The target is a histidine kinase from an unclassified Nocardia, and the sequence shown may be just one domain of it. The site covers part of a beta sheet, a neighboring helix and the loops around them.

Target sequence: MGQLLIEANDDLRAPLTEIGDLVDRYRQGAESDGDLVIDRIGQESVRMRRMLDELLTLTRMDVLYPFEWQPVDMGAVADEVLRDVHVPESHNRLAALTIEGSDSCEVVGDRIRLRLALSNLIGCAISAAESGAAVCVRLIAGERVIRIEATTNGQATTAGRATSGLGLAVVQSIVAAHAGAVWVDHEPGRSGTFTVELPRALTPCGSGTPGGIRP

The starting design is a 66-residue minibinder: SEEEAIEVAEELIEDAREHPGRFPNLSRFADQGYASIEAEPVDERIYTVTIRDRDGREKRMRVRVN

Predicted complex (target, then binder):
């Protein structure tokens, strides 16, 4: 929780700084397009509101809903998220869900929190992608871990990269509580791949293997 | 539509050809080609897309189009 609050503070400062810079440039004459300035400020304000809502949701969840350990089929969770995730009209697509490896991706954990983590992981990938790009989610059942990868075939935008920070912090908080890891791999000129690894349900002693590659 | 879902699969295969390693599940189709891509609706905007190679092996995925 403390680390989430520190990351939220840092992530909220970026849109405030951007708003301040936009206003300063406009007032100093370095930017003359007032409609552009207003649109950009509006975008940053929406991003800040979304970050606050996500933080409040996670905070209230910890207070109101005790952690409930149960077998969770992450494939079923991914199907639910695929159906329900919000995709901005500018993106047009949310591509593929595939399961590789063994038949099921089962995790012992809290279903509501794991669903929230997956929803935020996919949201980060959508936000990082250029408009029109397809977002692909892969569920990979390994021997001791499952891996969930969200990636895109598009190019990253500067705005897209800036909007994914708090969503990833929510994912990190939930995944860490499940003894997992989350990270982003970047390729030059492309949006990154967002990866979660979680201990597979049938190997609680196997959590000691090298989990996930960390940046 | 089914055509849109097939188009997404084709784009992912082409991207896997241009950037090896990005979509490992599609790399065989990118390297060796495929015989067919078919889409069947599951829900209003969700399709099951089946990609078959020339040996009759197949890969399925769910695709949502908006």
């Amino acid at each position: 929780m403390g680390q989430l609050l520190i990351e939220a503070n840092d992530d909220l400062r970026a849109p405030l700084t951007e708003i301040g810079d936009l206003v300063d440039r406009y007032r100093q004459g370095a930017e003359s397009d007032g409609d552009l300035v207003i649109d950009r400020i509006g975008q940053e304000s929406v991003r800040m509101r979304r970050m606050l809502d996500e933080l409040l949701t996670l905070t209230r969840m910890d207070v109101l809903y005790p952690f409930e350990w149960q077998p969770v089929d992450m494939g079923a969770v991914a199907d639910e998220v695929l159906r329900d995730v919000h995709v901005p009209e500018s993106h047009n697509r949310l591509a593929a869900l595939t399961i590789e490896g063994s038949d099921s991706c089962e995790v012992v954990g809290d279903r509501i929190r794991l669903r929230l983590a997956l929803s935020n992981l996919i949201g980060c990938a959508i936000s990082a992608a250029e408009s029109g790009a397809a977002v692909c989610v892969r569920l990979i059942a390994g021997e001791r871990v499952i891996r969930i990868e969200a990636t895109t075939n598009g190019q990253a935008t500067t705005a897209g990269r800036a909007t994914s920070g708090l969503g990833l912090a929510v994912v990190q908080s939930i995944v860490a509580a499940h003894a997992g890891a989350v990270w982003v791999d970047h390729e030059p000129g492309r949006s990154g791949t967002f990866t979660v690894e979680l201990p597979r349900a049938l190997t609680p002693c196997g959590s000691g293997t090298p989990g996930g590659i960390r940046p | 539509s089914e055509e849109e879902a097939i188009e997404v699969a084709e784009e992912l295969i082409e991207d896997a050809r241009e950037h090896p390693g990005r979509f490992p599940n599609l790399s065989r189709f990118a390297d060796q080609g495929y015989a067919s891509i078919e889409a069947e609706p599951v829900d209003e905007r969700i399709y099951t897309v089946t990609i078959r190679d020339r040996d009759g092996r197949e890969k399925r995925m769910r695709v949502r189009v908006n």

All structures and outcomes here are predictions from a model, and none has been checked by experiment. Each mutant is compared with the parent sequence, meaning the best design so far. Mutations always refer to the binder.

At the start, the binder's third strand pairs through backbone hydrogen bonds with the target segment from Leu94 to Leu97. The binder's first helix and the following loop lie against target Arg93, Ala95, Cys136 and Asn153.

The first mutant carries R64G, which is predicted to disfavor binding. Binder Arg64, on the third strand, hydrogen-bonds to the backbone of target Leu82, Arg83 and Val85, packs against Leu82, Val85 and Leu94, and takes part in the strand pairing. Glycine only grazes Leu82 and Ala95. Notice that the pairing here disappears along with the side chain, plausibly because glycine is too flexible to hold a strand in place.

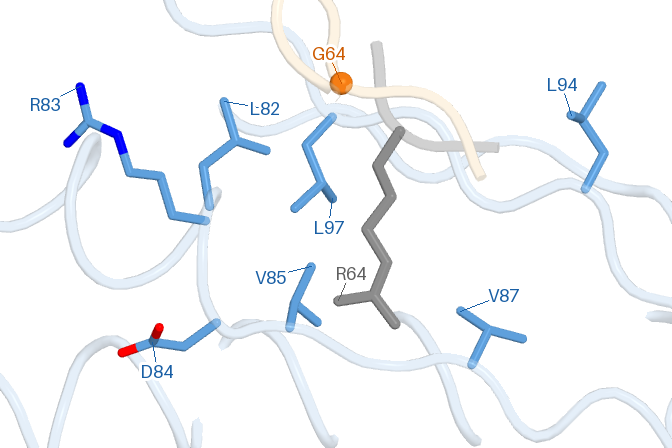
R64G near target Leu82, Arg83, Val85 and Leu94, with the old side chain in gray, the new one in orange and target residues in blue. Each close-up shows one of several predicted models, with close polar atoms joined by dashes; the text counts only contacts that most of the models share.

Swap in H19I and R64D, and the binder is expected to bind far more weakly. The model no longer settles on a reliable pose. Binder His19 is a loop residue with no lasting target contact, while aspartate at 64 is short and cannot donate hydrogen bonds to backbone carbonyls as arginine does. That makes R64D the likelier cause, though H19I may contribute.

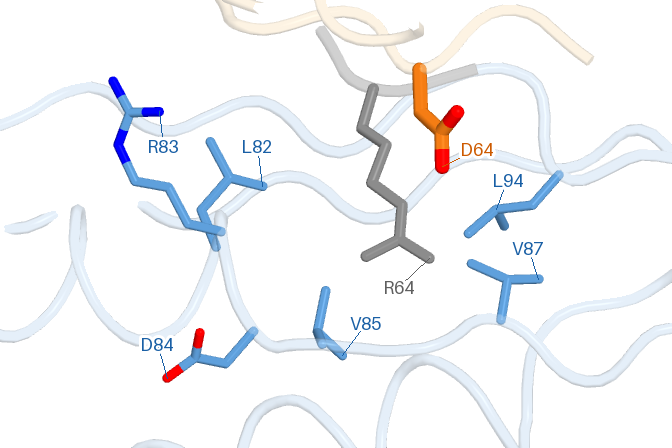
R64D beside target Leu82, Arg83, Val85 and Leu94.

For the mutant with V42R and N66L, the computed verdict is beneficial. On the binder's first strand, Val42 had no steady contact, whereas arginine forms a salt bridge with target Asp79. At the binder's C-terminus, Asn66 packed only on target Val87. Leucine also reaches Leu94, Ala95 and Ala96, a nonpolar patch that suits it, and makes a backbone hydrogen bond with Ala95.

The pose shifts as well: binder Arg62 now pairs with target Ile99, and the first helix lets go of target Arg93. We cannot divide the credit between the mutations, and both enter the parent sequence.

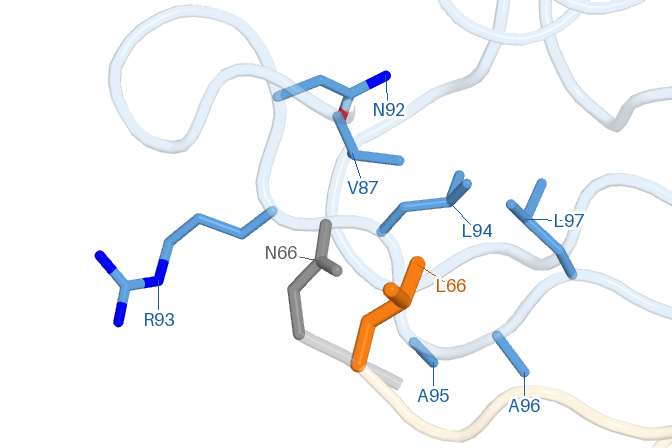
N66L among target Val87, Leu94, Ala95 and Ala96.

Together, L12E and I46E are predicted to strongly disfavor binding. In the parent sequence, Leu12 on the first helix packs against target Cys136, and Ile46 on the second strand rests on target Arg83. The mutant has no dependable pose. Glutamate beside an arginine may look attractive, but both mutations put charge where a nonpolar side chain was packing, and either could be responsible.

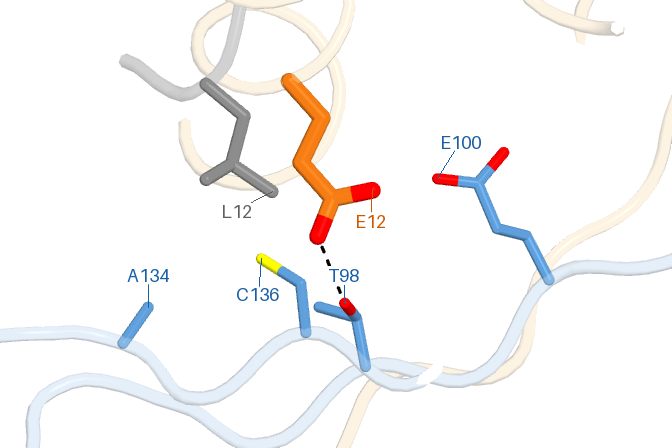
L12E near target Thr98, Glu100, Ala134 and Cys136.

With M61G swapped in, the modelled binder is much weaker. Binder Met61 extends from the third strand across target Thr98 and Glu100, while glycine merely brushes Ile99. The mutation probably both uncovers this part of the target's sheet and loosens the binder's strand.

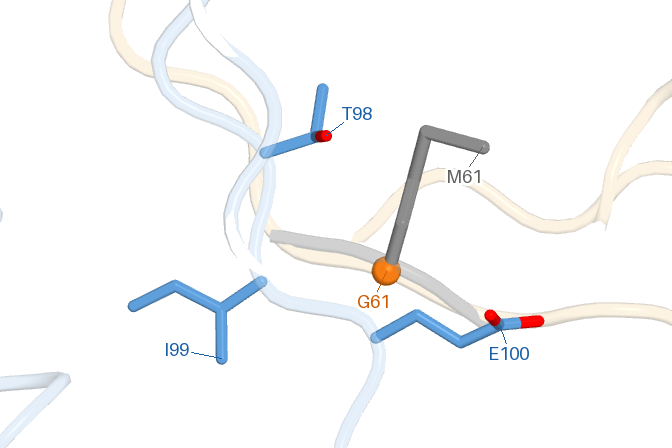
M61G opposite target Thr98, Ile99 and Glu100.

The prediction for the L12V mutant is severely detrimental. Binder Leu12 packed on target Cys136, and with valine the model cannot place the binder with confidence. Being nonpolar is evidently not enough. Valine is shorter and less comfortable in a helix, so this position probably needs leucine's reach and shape, which glutamate also fails to match.

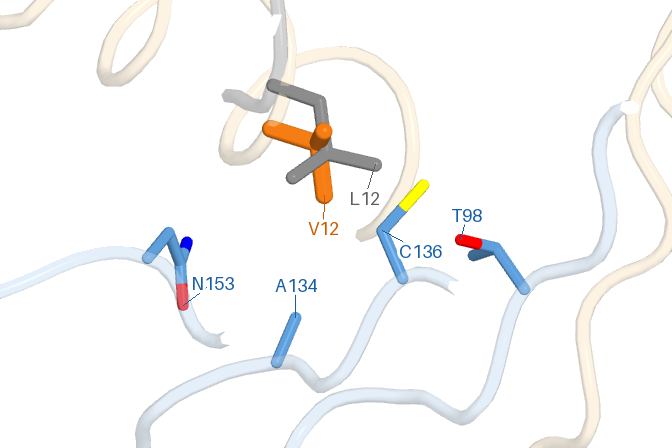
L12V near target Thr98, Ala134, Cys136 and Asn153.

M61F and V65A, both on the binder's third strand, are predicted to weigh heavily against binding. Phenylalanine packs on target Thr98 and Glu100 just as methionine did, and position 65 only skims target Ala95 before and after. The contacts do not explain the loss. A rigid ring may fit less well, or alanine may support the binder's fold less well than valine.

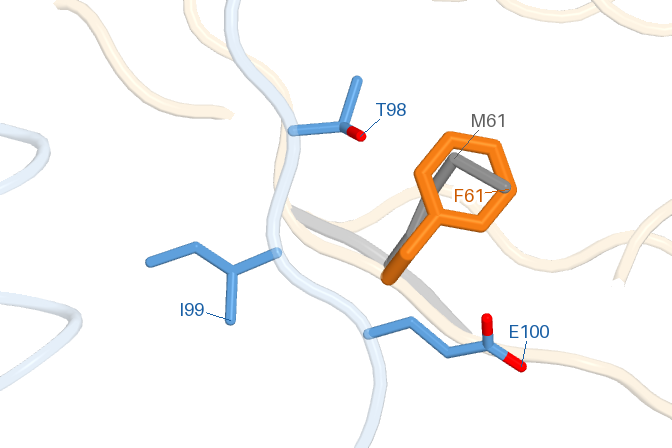
M61F against target Thr98, Ile99 and Glu100.

Introduce M61V and V63I, and the expected binding is far weaker. Valine at 61 keeps target Glu100 but loses Thr98, while isoleucine at 63 packs on Thr98 as valine did. Farther away, binder Leu12 loses target Cys136, Phe23 loses Thr151, and Leu66 loses its backbone bond to Ala95. Altered side chains on this strand seem to disturb the seating of the whole binder, although neither mutation can be singled out.

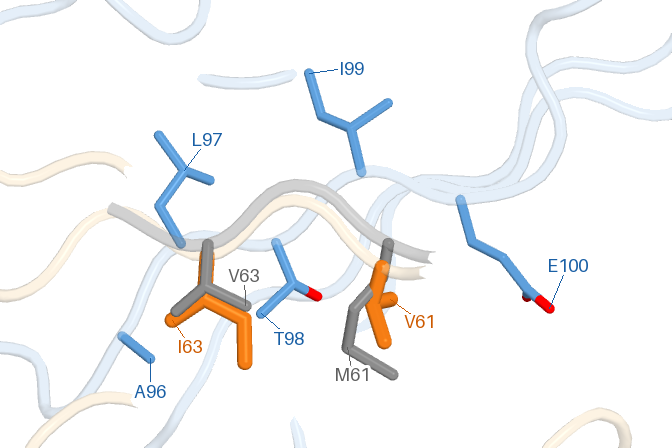
M61V and V63I along the target strand from Ala96 to Glu100.

The mutant combining R42H and L66I is judged detrimental by the model. Histidine, shorter than arginine and mostly uncharged, gives up the salt bridge and scarcely reaches target Asp79. Isoleucine at 66 keeps target Val87 and Leu94 and adds Asn92, but loses Ala95, Ala96 and the backbone hydrogen bond. Either set of losses could account for the result.

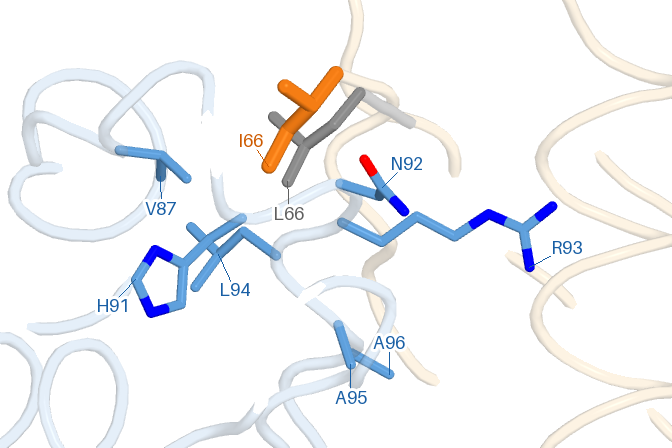
L66I near target Val87, Asn92, Leu94, Ala95 and Ala96.

D15Y, on the binder's first helix, is predicted to favor binding. Aspartate hardly reached target Asn153 in the current pose, whereas tyrosine packs against it and hydrogen-bonds to its backbone. A long ring with a polar tip seems well suited to this loop. Binder Arg22 also gains a hydrogen bond to target Thr151, and Asn25 packs on target Arg138. D15Y joins the parent sequence.

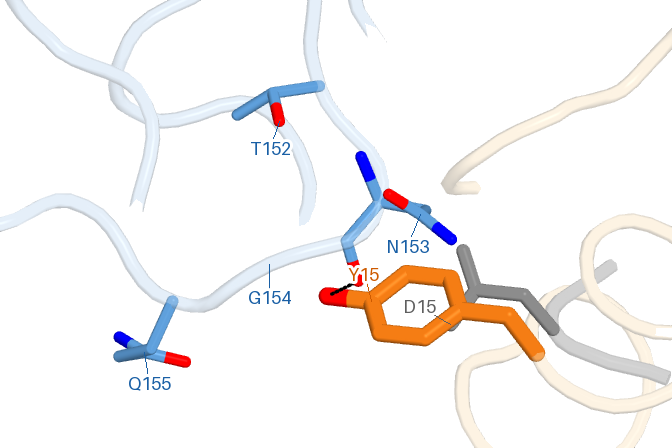
D15Y beside target Thr152, Asn153 and Gly154.

Swap in Y15F and L66D, and the predicted result is a much weaker binder. Phenylalanine lacks the hydroxyl, and it leaves target Asn153 for Ala133 and Ala134. Aspartate at 66 makes no lasting contact, as you might expect of a charge offered to the nonpolar patch around target Val87 and Leu94. Binder Leu12 also loses its packing. Since the mutations come together, this does not tell us what the hydroxyl alone is worth.

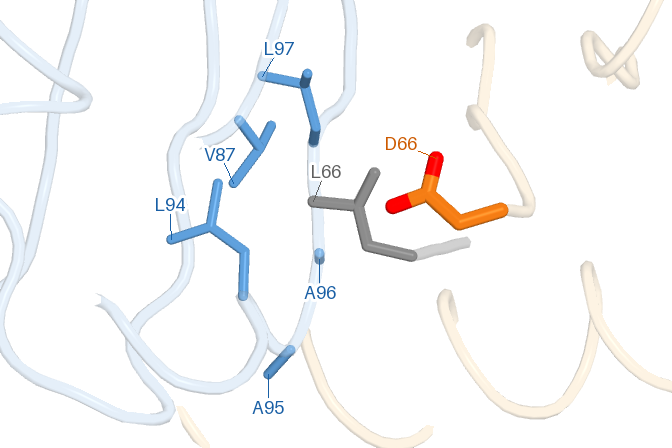
L66D near target Val87, Leu94, Ala95 and Ala96.

For the R22Y mutant, the modelled effect is detrimental. From its loop, binder Arg22 hydrogen-bonds to target Thr151 and to the backbone of Thr152, Gly189 and Ser191, while packing on Arg190. Tyrosine packs on Gly189 and Arg190 but keeps only the hydrogen bond to Ser191. Arginine's spread of donors apparently matters more here than the cost of lying near another positive charge.

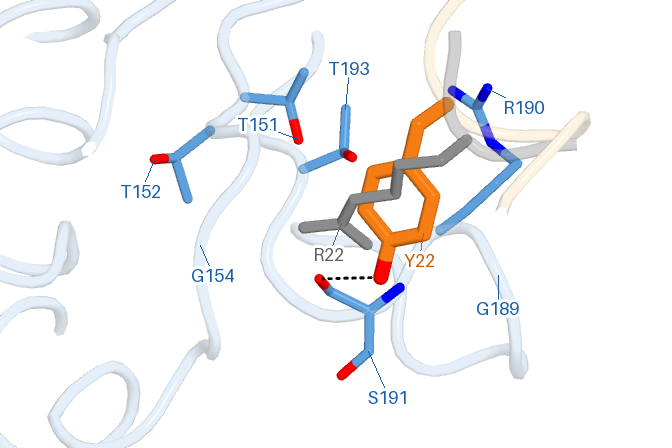
R22Y among target Thr151, Thr152, Gly189, Arg190 and Ser191.

N25Y, in the binder's second helix, is expected to favor binding. Asparagine and tyrosine both pack on target Glu100 and Arg138, so the list of partners does not explain the gain. One possibility is that the broad ring covers these long side chains more fully. N25Y is carried into the parent sequence.

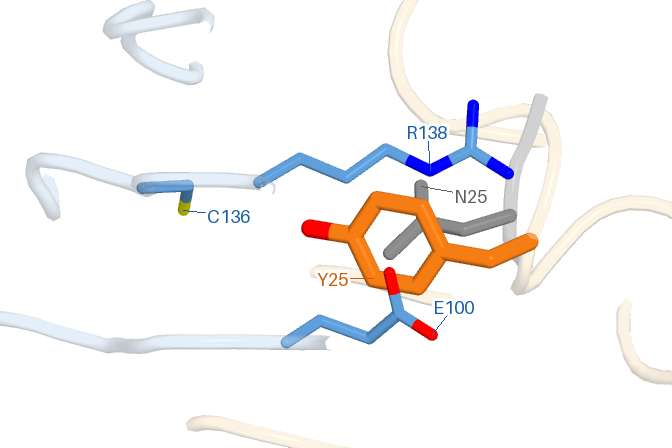
N25Y near target Glu100, Cys136 and Arg138.

Put in K59E, and the computed binding becomes far weaker. Binder Lys59 packs against target Glu100 and forms a salt bridge with it, so glutamate replaces an attraction with like charges side by side. The repulsion seems to spread along the strand: binder Met61 moves from target Glu100 to Thr98, Arg62 loses its bond to Gly101, and Leu66 loses its backbone bond to Ala95.

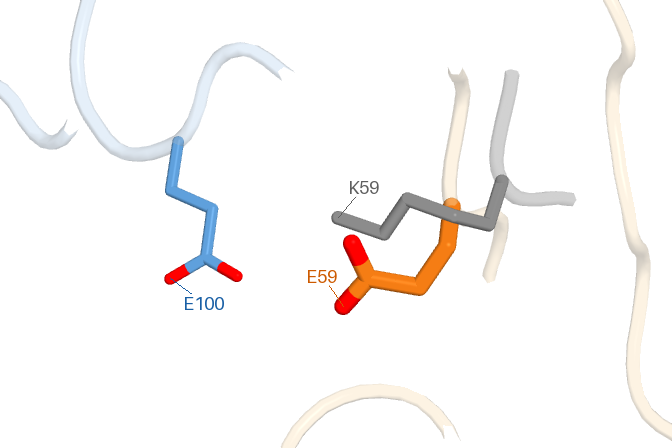
K59E next to target Glu100.

The predicted verdict on the R45N mutant is inconsequential. Position 45 lies in a binder loop, and neither arginine nor asparagine holds a steady contact with the target, which probably explains the tolerance. The parent sequence keeps Arg45.

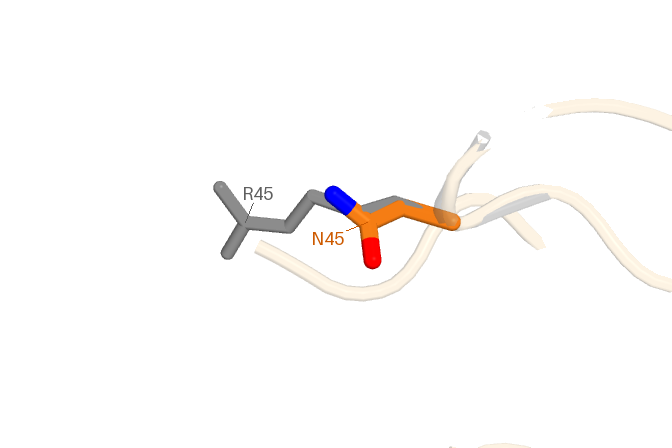
R45N, with no target residue close enough to be drawn.

E11K, on the binder's first helix, has a neutral influence on predicted binding. Glu11 formed a salt bridge with target Arg93 in the starting design, but has had no steady partner since the pose shifted. Lysine only grazes target Asn153. Compare this with K59E: reversing a charge seems to matter little when it has no partner. Glu11 stays.

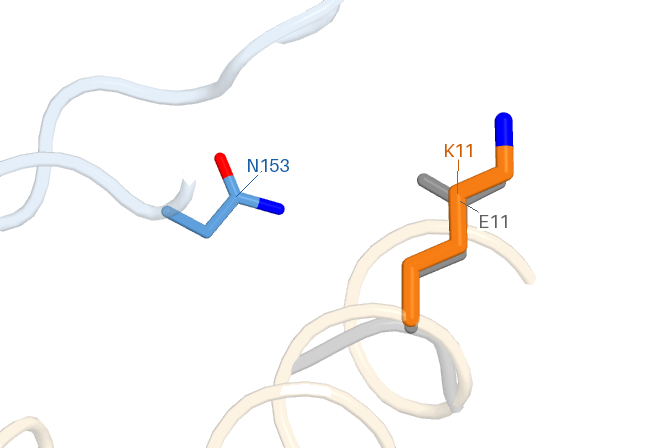
E11K near target Asn153.

The best design overall carries D15Y, N25Y, V42R and N66L. It is predicted to bind far better than the starting design, and the model is confident of its interface.

Final sequence: SEEEAIEVAEELIEYAREHPGRFPYLSRFADQGYASIEAEPRDERIYTVTIRDRDGREKRMRVRVL

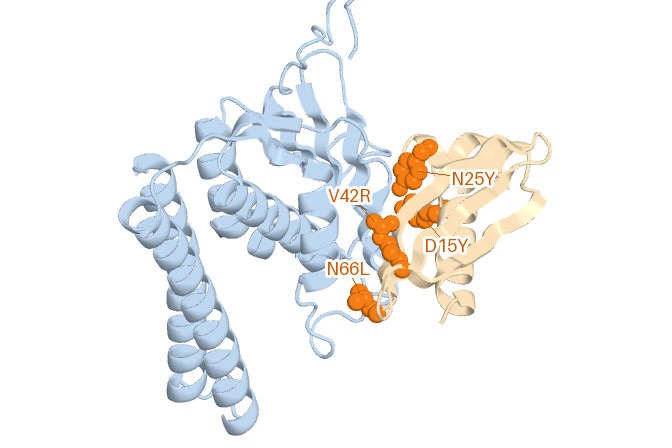
The whole final complex, with the target in pale blue, the binder in pale orange and the side chains that differ from the start as orange spheres.

For this target, the predictions favor a binder strand that pairs with the backbone at target Ala95, Leu97 and Ile99. Along that strand, they favor binder Lys59 facing target Glu100, a flexible methionine at 61, and Arg64 reaching the backbone around target Leu82 and Val85, though position 64 was varied only in the earlier pose. Binder Arg62 and Arg42 supply positive charge for target Asp79, and Leu66 fills the nonpolar patch at target Val87 and Leu94. The support for Arg42 and Leu66 comes from paired mutations.

On the helical side of the binder, the predictions favor Leu12 against target Cys136, Tyr15 against Asn153, Tyr25 over Glu100 and Arg138, and Arg22 donating hydrogen bonds around Thr151 and Ser191. They argue against glycine in the pairing strand, shorter side chains at 12 or 61, negative charge facing target Glu100, and probably charge on the nonpolar patches. Binder positions 11 and 45 tolerate the substitutions tried and appear to contribute little.